# Varying a minibinder against an integron gene cassette protein

A tryptophan in a loop is the most distinctive residue of the site studied here, on an integron gene cassette protein from Alphaproteobacteria. The site also includes aromatic and charged residues on strands, and a second loop bearing lysine and phenylalanine. The binder has 87 residues. All structures and binding verdicts come from computation, not measurement.

Target sequence: MTAEFWIDGSTGEIRIGDLALLQPNQMKGSIEPLVADLLEGSRDYGNGFEWLYLRDLTFGGLPAGLSICFHDGRLEEASWSVRLPDAPMEGGWPTREAIDCELSFVHETLVRDMNIHAGQMPWGEVWSSFDAKGFMAANGLRYRDA

Starting binder: MSFEEFLKKLKSENLSDEELIDKFLEYVLDPENFPDIEAYINPKDKFDANSFIERLQETLPSVEEVKDKIPKEDLITVIKAHLKEVN

Folding the sequences together gives this model.
């Protein structure tokens, strides 16, 4: 089963198909059962931050991964990746050109489908940029403290 | 030696690109250093900031395997991005 996810530009809510509507600061315990069929893995850093890694998703109609981060059990951040069908790879590693193509696709999809321009939002921040340390397209959002 | 201390030392040594690659990879692929690398993880950077190093550790366990599979210019881009964040 594959689920399209998208972000509500006015609220920061993340819709995952018909399975879930993730809200800012929503508790991990209420989210995890809803997305269990998509769960690939999880990580607890032992410092109050926990991640759930979701698979079998689409973003803008292309295969995508979505990772969601909880701080003290409350949803604080999400990040995602998109697999472009003809992205050039070397030894299983993305090229800079493939990264730039992903960034362009994410920017266009955010604007076209969600009316989101990367930057500051009333509820937090959205970014889509080259992460040189990770050598990857870094697409994400973070919720603002009230 | 903490990862931050390692990076500061590496930055101060004025090394060639090849020397930077060798020293960086020797450090991050040595299991004795994994706790220090993990302790460097900033909560705001933990997924994205360490994904490159984690992917190396999971899939390419030796310096020679990494150098064979990943272009030198891409490795240098990553290393220099780490060095830029330390004084």
């Amino acid at each position: 089963m594959t689920a399209e996810f998208w972000i509500d530009g006015s609220t920061g809510e993340i819709r995952i198909g018909d399975l879930a509507l993730l809200q800012p600061n929503q508790m991990k315990g209420s989210i995890e059962p809803l997305v269990a069929d998509l769960l690939e893995g999880s990580r607890d850093y032992g410092n109050g931050f926990e991640w759930l890694y979701l698979r079998d998703l689409t973003f803008g109609g292309l295969p995508a991964g979505l990772s969601i981060c909880f701080h003290d059990g409350r949803l604080e951040e999400a990040s995602w990746s998109v697999r472009l069908p003809d992205a050039p790879m070397e030894g299983g590693w993305p090229t800079r050109e493939a990264i730039d193509c992903e960034l362009s696709f994410v920017h266009e999809t955010l604007v076209r489908d969600m009316n989101i321009h990367a930057g500051q939002m009333p509820w937090g921040e959205v970014w889509s940029s080259f992460d040189a340390k990770g050598f990857m397209a870094a697409n994400g959002l973070r919720y603002r403290d009230a | 030696m903490s990862f931050e201390e390692f990076l500061k030392k590496l930055k101060s040594e004025n090394l060639s690109d090849e020397e930077l690659i060798d020293k960086f990879l020797e450090y991050v692929l040595d299991p004795e250093n994994f706790p220090d690398i993990e302790a460097y993880i900033n909560p705001k950077d933990k997924f994205d900031a360490n994904s490159f190093i984690e992917r190396l550790q999971e899939t390419l366990p030796s310096v020679e395997e990494v150098k064979d599979k990943i272009p030198k210019e891409d490795l240098i881009t990553v290393i220099k991005a780490h060095l830029k964040e330390v004084n």

Each variant is made from, and compared with, the best design so far, called the incumbent. Substitutions are always in the binder.

## 1. P43F, K44T, D45N

In this binder loop, P43 rests on target F49, K44 grazes target E77 and R142, and D45 grazes target K133. The predicted verdict is strongly detrimental. No reliable pose emerges. Replacing the rigid proline may disturb the loop, but its neighbours change too.

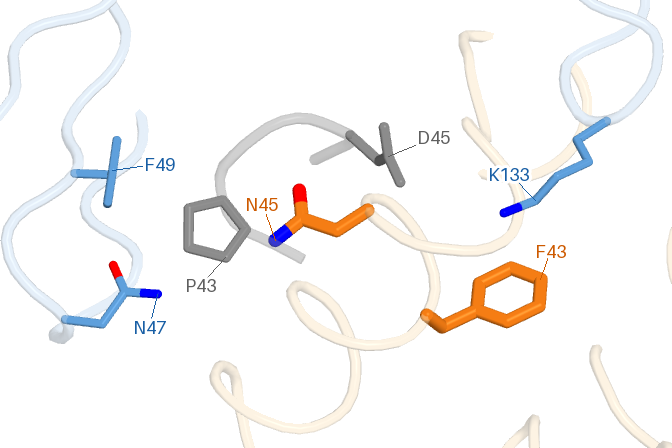
D45N and P43F overlaid on the earlier pose near target N47, F49 and K133, with old side chains gray, new ones orange and target residues blue. Each close-up shows one of several predicted models, with close polar atoms joined by dashes; the text counts only contacts that most of the models share.

## 2. F52L, L56N, T59R

On binder helix 4, F52 packs against target W93, G134 and F135, L56 packs against W93, and T59 brushes it. The modelled interface is far worse than the incumbent's. The pose shifts, and none of the new residues keeps a steady contact. Smaller or more polar side chains probably cover the tryptophan poorly.

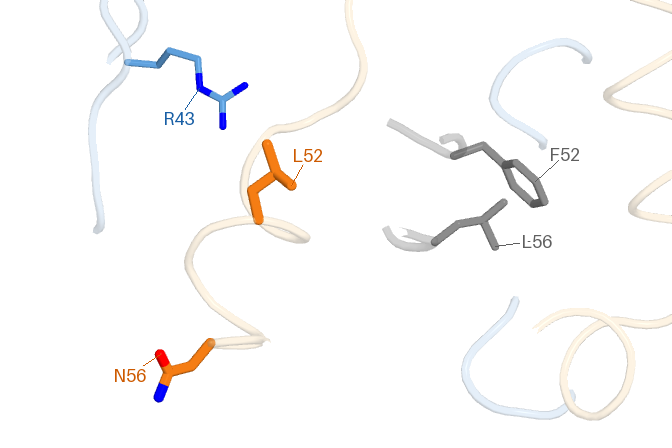
F52L and L56N near target R43, with the old binder laid onto the new pose.

## 3. F52L, E85M

F52L now accompanies replacement of E85, which forms a salt bridge with target K133. With these substitutions, binding is predicted to weaken greatly. The binder cannot be placed with confidence. F52L is shared with variant 2, casting suspicion on the loss of the aromatic ring without isolating it.

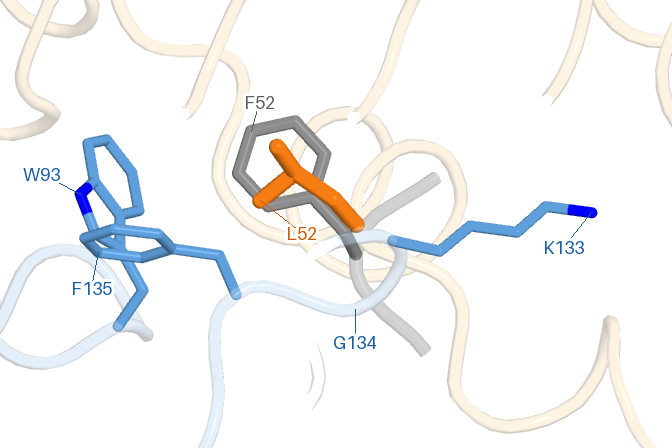
F52L near target W93, K133, G134 and F135.

## 4. K46P, F47S, T59E

At the start of helix 4, K46 lies against target F49 and F47 against target W51; farther along, T59 skims target W93. The mutant is expected to bind more tightly, and becomes the incumbent. P46 takes over the W51 contact, S47 has no steady partner, and E59 still only skims W93. Binder D48 gains a salt bridge to target K133. Proline suits a helix's first turn and packs well on aromatic rings, which may explain the gain.

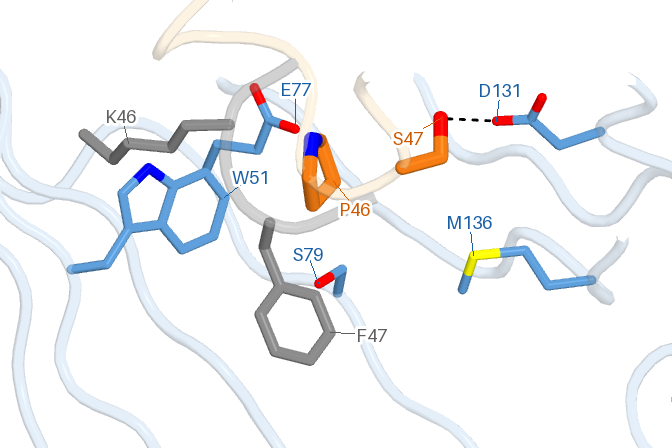
K46P and F47S near target W51, E77, S79, D131 and M136, with the old binder laid onto the new pose.

## 5. K44R, A49I, D74N

K44 lightly touches target F49, A49 has no steady contact, and D74 on helix 6 packs against target F135. The computed verdict is beneficial, and all three substitutions are carried forward. R44 packs on F49, forms a salt bridge with target E76, and hydrogen-bonds to target H71 and, through its backbone, to R142, despite their like charges. I49 reaches target Y45, W51 and Y53, while N74 stays on F135. Fuller coverage of the aromatic patch plausibly helps.

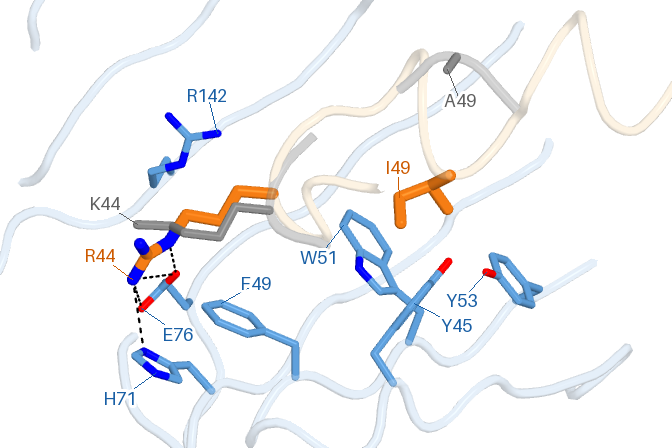
K44R and A49I near target Y45, F49, W51, Y53, H71, E76 and R142.

## 6. P61K, H82Y

Loop residue P61 has no steady target contact, and H82 on helix 6 lies against target K133. The predicted interface is about equal to that of the incumbent, which stays. K61 also finds no partner, and Y82 keeps the K133 contact. Either ring can apparently rest against the lysine.

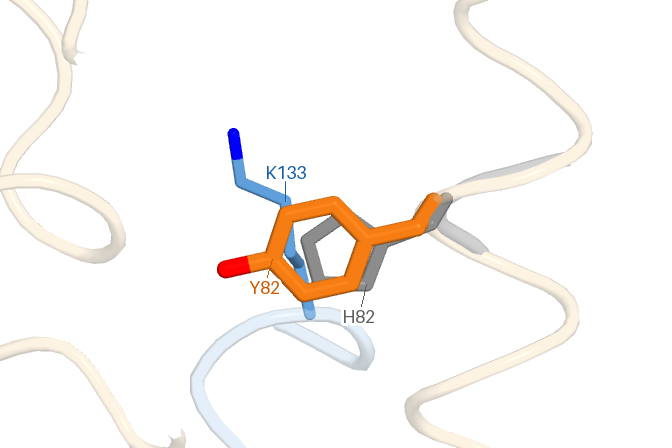
H82Y beside target K133.

## 7. P43F, L56Y, L60F

P43 packs on target Y45 and F49, with a backbone hydrogen bond to target W51; L56 and L60 both touch target W93. If these substitutions are introduced, modelled binding weakens sharply. Y56 stays on W93, but F43 and F60 make no steady contact, and binder R44 loses its hydrogen bonds to target H71 and R142. As in variant 1, the loop may depend on its proline.

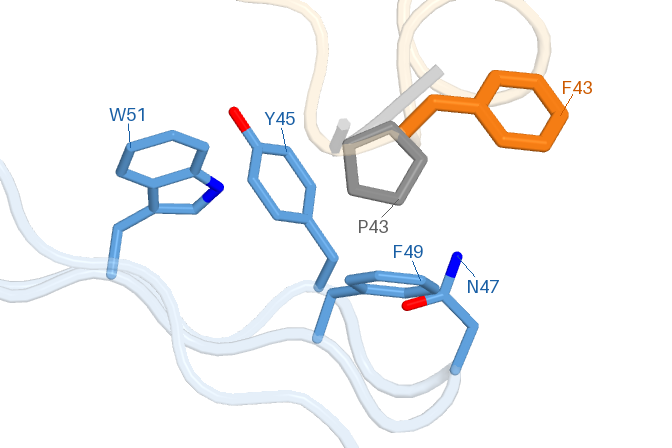
P43F near target Y45, N47, F49 and W51.

## 8. D48Y, H82D

D48 forms a salt bridge with target K133, against which H82 also packs. The mutant is expected to bind less tightly than the incumbent. Y48 packs on K133 without the salt bridge, D82 hardly reaches it, and binder E38 loses its salt bridge to target R43. Tyrosine may be too bulky at 48, or aspartate too short at 82.

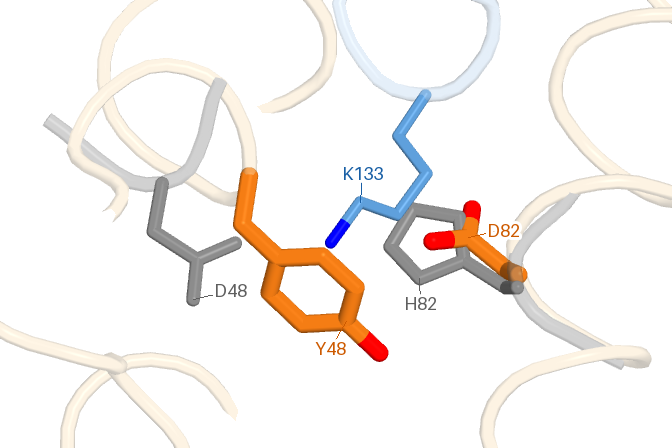
D48Y and H82D around target K133.

## 9. E54P, L60F, I70V

E54 on helix 4 pairs with target R43, while loop residues L60 and I70 pack on target W93. The change is predicted to be inconsequential, and is not kept. P54 has no steady contact, F60 and V70 both stay on W93, and binder P71 and N74 gain contacts with that target loop. The E54 salt bridge seems dispensable, unless these gains offset its loss.

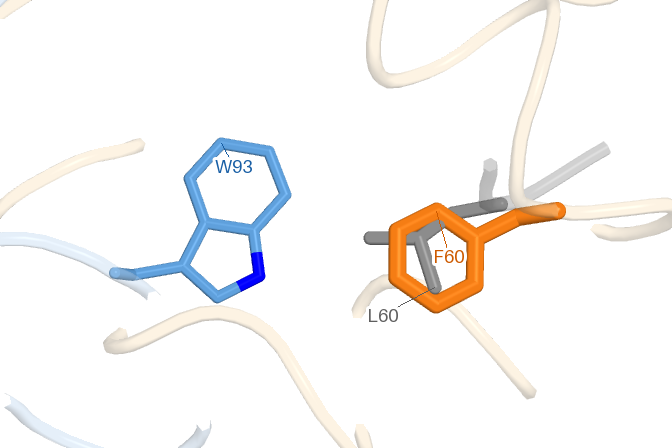
L60F beside target W93.

## 10. D45Q, D48E, T77W

D45 and D48 both form salt bridges with target K133, and T77 on helix 6 sits against target F130, A132 and F135. The computed interface is much poorer than the incumbent's. Q45 has no steady contact, E48 lies near the like-charged target D131, and W77 keeps F130 and F135 but loses A132. Repulsion, lost salt bridges and an oversized residue at 77 could each contribute.

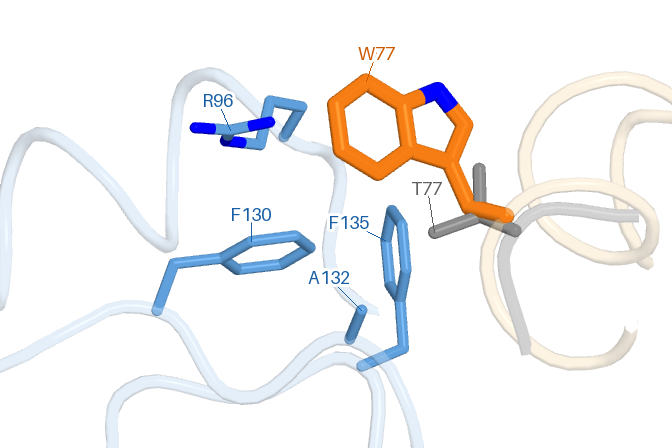
T77W near target R96, F130, A132 and F135.

## 11. N50Q, I70V

N50 on helix 4 only brushes target S79 and M136, and I70 packs on target W93. With both substitutions, binding is predicted to improve, making this the incumbent. Q50 hydrogen-bonds to target Y45 and Y53, and V70 remains on W93. Binder P46 gains packing on target Y45 and W51, although R44 loses its hydrogen bonds and D45 its salt bridge. Glutamine's extra reach is the likelier cause, since I70V also appears in the neutral variant 9.

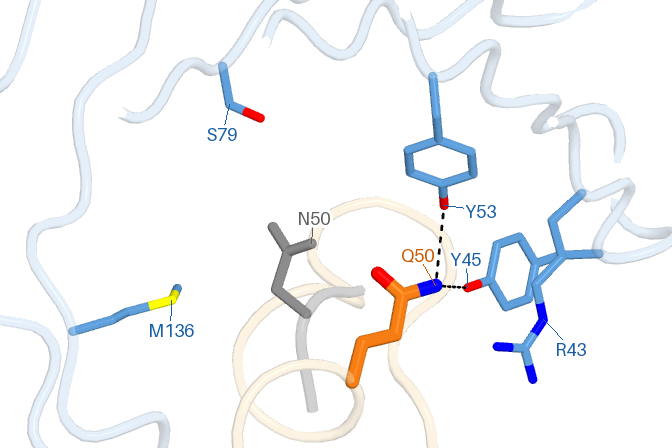
N50Q near target R43, Y45, Y53, S79 and M136.

## 12. Q50R, N74Y, A81E

Q50 hydrogen-bonds to target Y45 and Y53, N74 bonds to the backbone of target P94 and packs on F135, and A81 touches target A132 and K133. The mutant is expected to bind far less tightly. R50 loses the tyrosine bonds and brings positive charge close to target R43. Y74 trades its hydrogen bond for packing on W93 and P94, while E81 keeps alanine's contacts. Repulsion and lost hydrogen bonds probably outweigh the added packing.

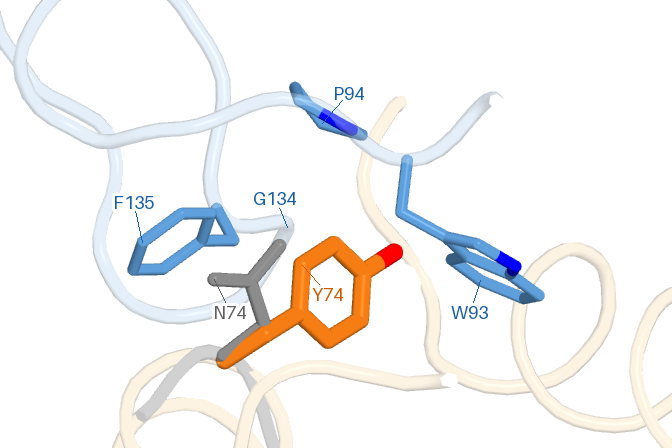
N74Y near target W93, P94, G134 and F135.

## 13. R44A, F52W, L60I

R44 packs on target F49 and R142 and pairs with target E76. F52 touches target W93 and G134, and L60 touches W93. The modelled verdict is severely detrimental. A44 retains only F49, whereas W52 and I60 keep their predecessors' partners. The lost reach and charge at 44 are the clearest explanation, though tryptophan at 52 may also fit poorly.

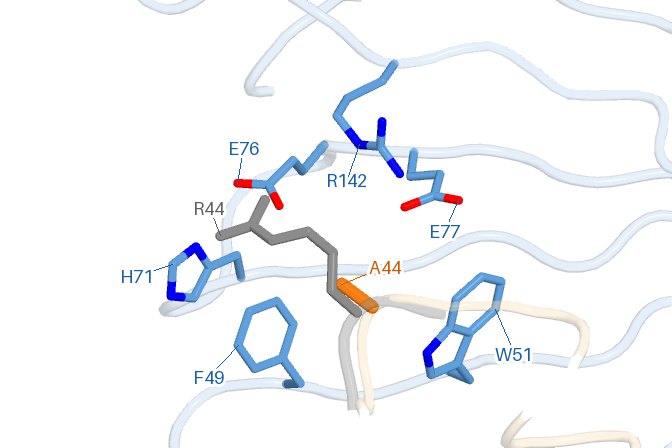
R44A near target F49, W51, H71, E76, E77 and R142.

## 14. P46T, Q50I

P46 rests on target Y45 and W51, and Q50 hydrogen-bonds to target Y45 and Y53. The predicted interface is worse than the incumbent's. T46 keeps only W51, and I50, whose side chain cannot hydrogen-bond, merely grazes target R43. Both changes withdraw contact from Y45, a plausible source of the decline.

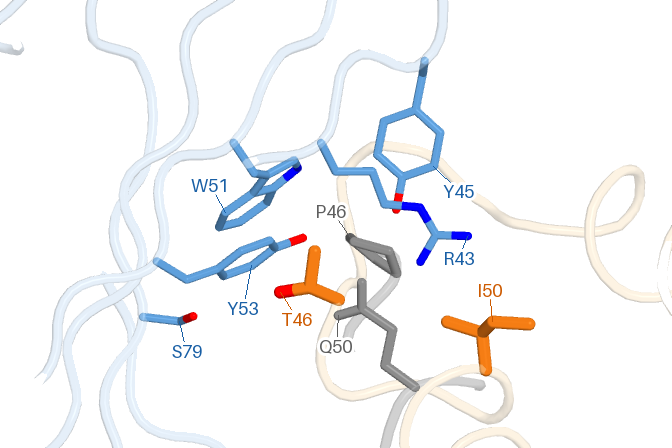
P46T and Q50I near target R43, Y45, W51, Y53 and S79.

## 15. P46F, E85D

P46 packs on target Y45 and W51, while E85 both packs and pairs with target K133. If these substitutions are made, binding is expected to weaken. F46 leaves Y45 and spreads over target W51, S67, S79 and M136; D85 keeps the salt bridge but not the packing. Proline's compact fit may matter more than the extra surface of phenylalanine, though the shorter acid could share the blame.

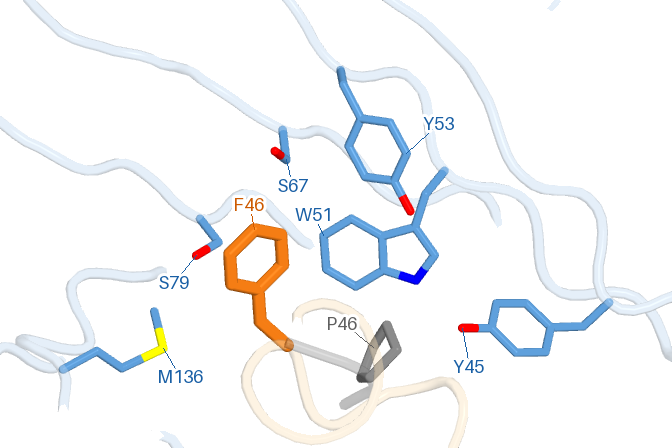
P46F near target Y45, W51, Y53, S67, S79 and M136.

## 16. D48N, P71V

D48 packs and pairs with target K133 but lies near the like-charged target D131. Loop residue P71 touches target E90 and W93. The mutant is predicted to bind about as well as the incumbent, which is retained. N48 still packs on K133 and hydrogen-bonds to D131, while V71 keeps only E90. Relief of repulsion and the new bond may balance the lost salt bridge.

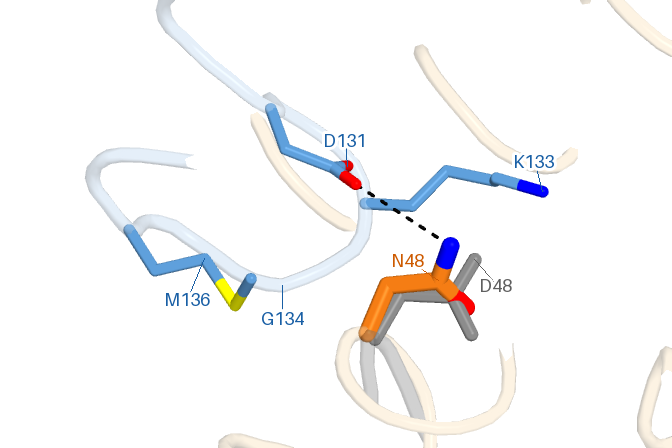
D48N near target D131, K133, G134 and M136.

## 17. R44E, V78Y, H82M

R44 forms a salt bridge with target E76 and packs on F49 and R142; V78 and H82 on helix 6 lie against target K133. The computed verdict is strongly detrimental. No dependable pose is found, so contacts cannot explain it. Glutamate at 44 could repel E76, and tyrosine at 78 could crowd the interface.

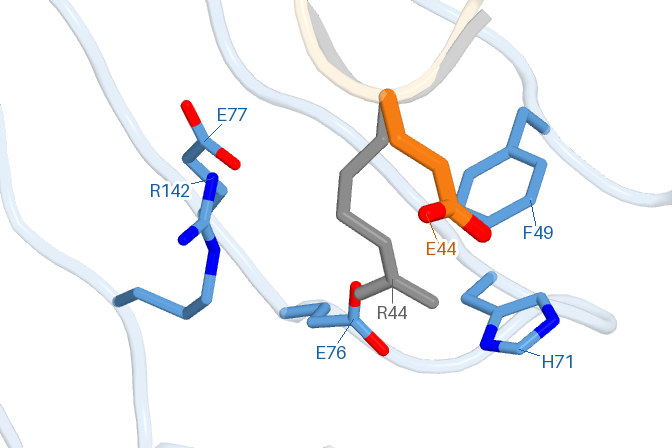
R44E overlaid on the earlier pose near target F49, H71, E76, E77 and R142.

## 18. R55T, N74D, E85R

R55 packs on target W93 and hydrogen-bonds to the backbone of target G92. N74 bonds to the backbone of target P94 and touches F135, and E85 pairs with target K133. The modelled interface falls far below the incumbent's. T55 keeps only its packing, D74 bonds to W93 instead of P94, and R85 sets a positive charge beside K133. The charge reversal and lost backbone bonds are probably both costly.

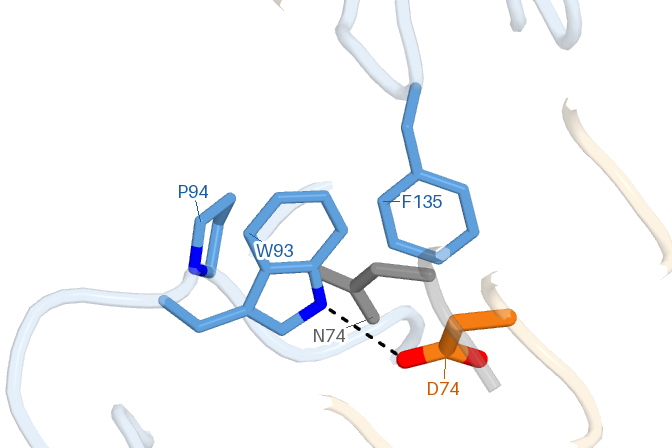
N74D near target W93, P94 and F135.

## 19. E38D, L56Y, L60A

E38 on helix 3 forms a salt bridge with target R43, and L56 and L60 pack on target W93. With these substitutions, predicted binding weakens. D38 scarcely reaches R43 and A60 has no steady contact, although Y56 both packs on and hydrogen-bonds to W93. Shortening the side chains at 38 and 60 may cost more than the tyrosine supplies.

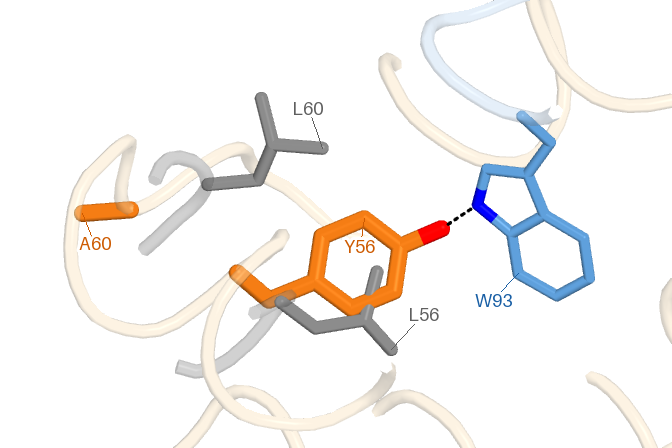
L56Y and L60A beside target W93.

## The final design

The best design is variant 11, carrying K44R, K46P, F47S, A49I, N50Q, T59E, I70V and D74N. Its modelled interface is confident, and it is predicted to bind far better than the starting design.

Final binder: MSFEEFLKKLKSENLSDEELIDKFLEYVLDPENFPDIEAYINPRDPSDIQSFIERLQEELPSVEEVKDKVPKENLITVIKAHLKEVN

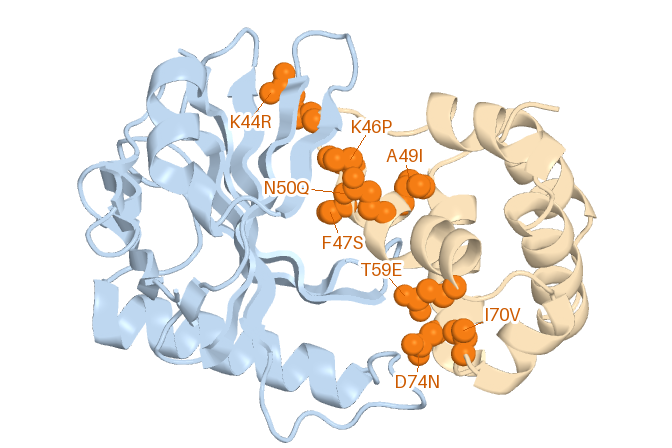
The final complex, with the target pale blue, the binder pale orange and side chains that differ from the start as orange spheres.

## What the predictions favor

Because substitutions are always combined, these preferences are inferences. Around target W93, the predictions favor a largely hydrophobic cover from binder F52, L56, L60, V70 and P71, with R55 and N74 hydrogen-bonding to the loop's backbone. Positions 60 and 70 tolerate some hydrophobic exchange, whereas every variant replacing F52 fares far worse.

On the target's aromatic patch of Y45, F49, W51 and Y53, they favor compact prolines at binder positions 43 and 46, and glutamine at 50 to reach the tyrosines. Position 44 calls for a long, positive side chain facing target E76.

Target R43 and K133 suit acids with enough reach, notably binder E38 and E85, while position 48 accepts aspartate or asparagine. Small residues at 77 and 81 fit against target A132, and a ring at 82 suits K133.

The changes to avoid are positive charge at 50 or 85, alanine or glutamate at 44, bulky rings at 43, 46 or 77, and small or polar replacements that uncover W93.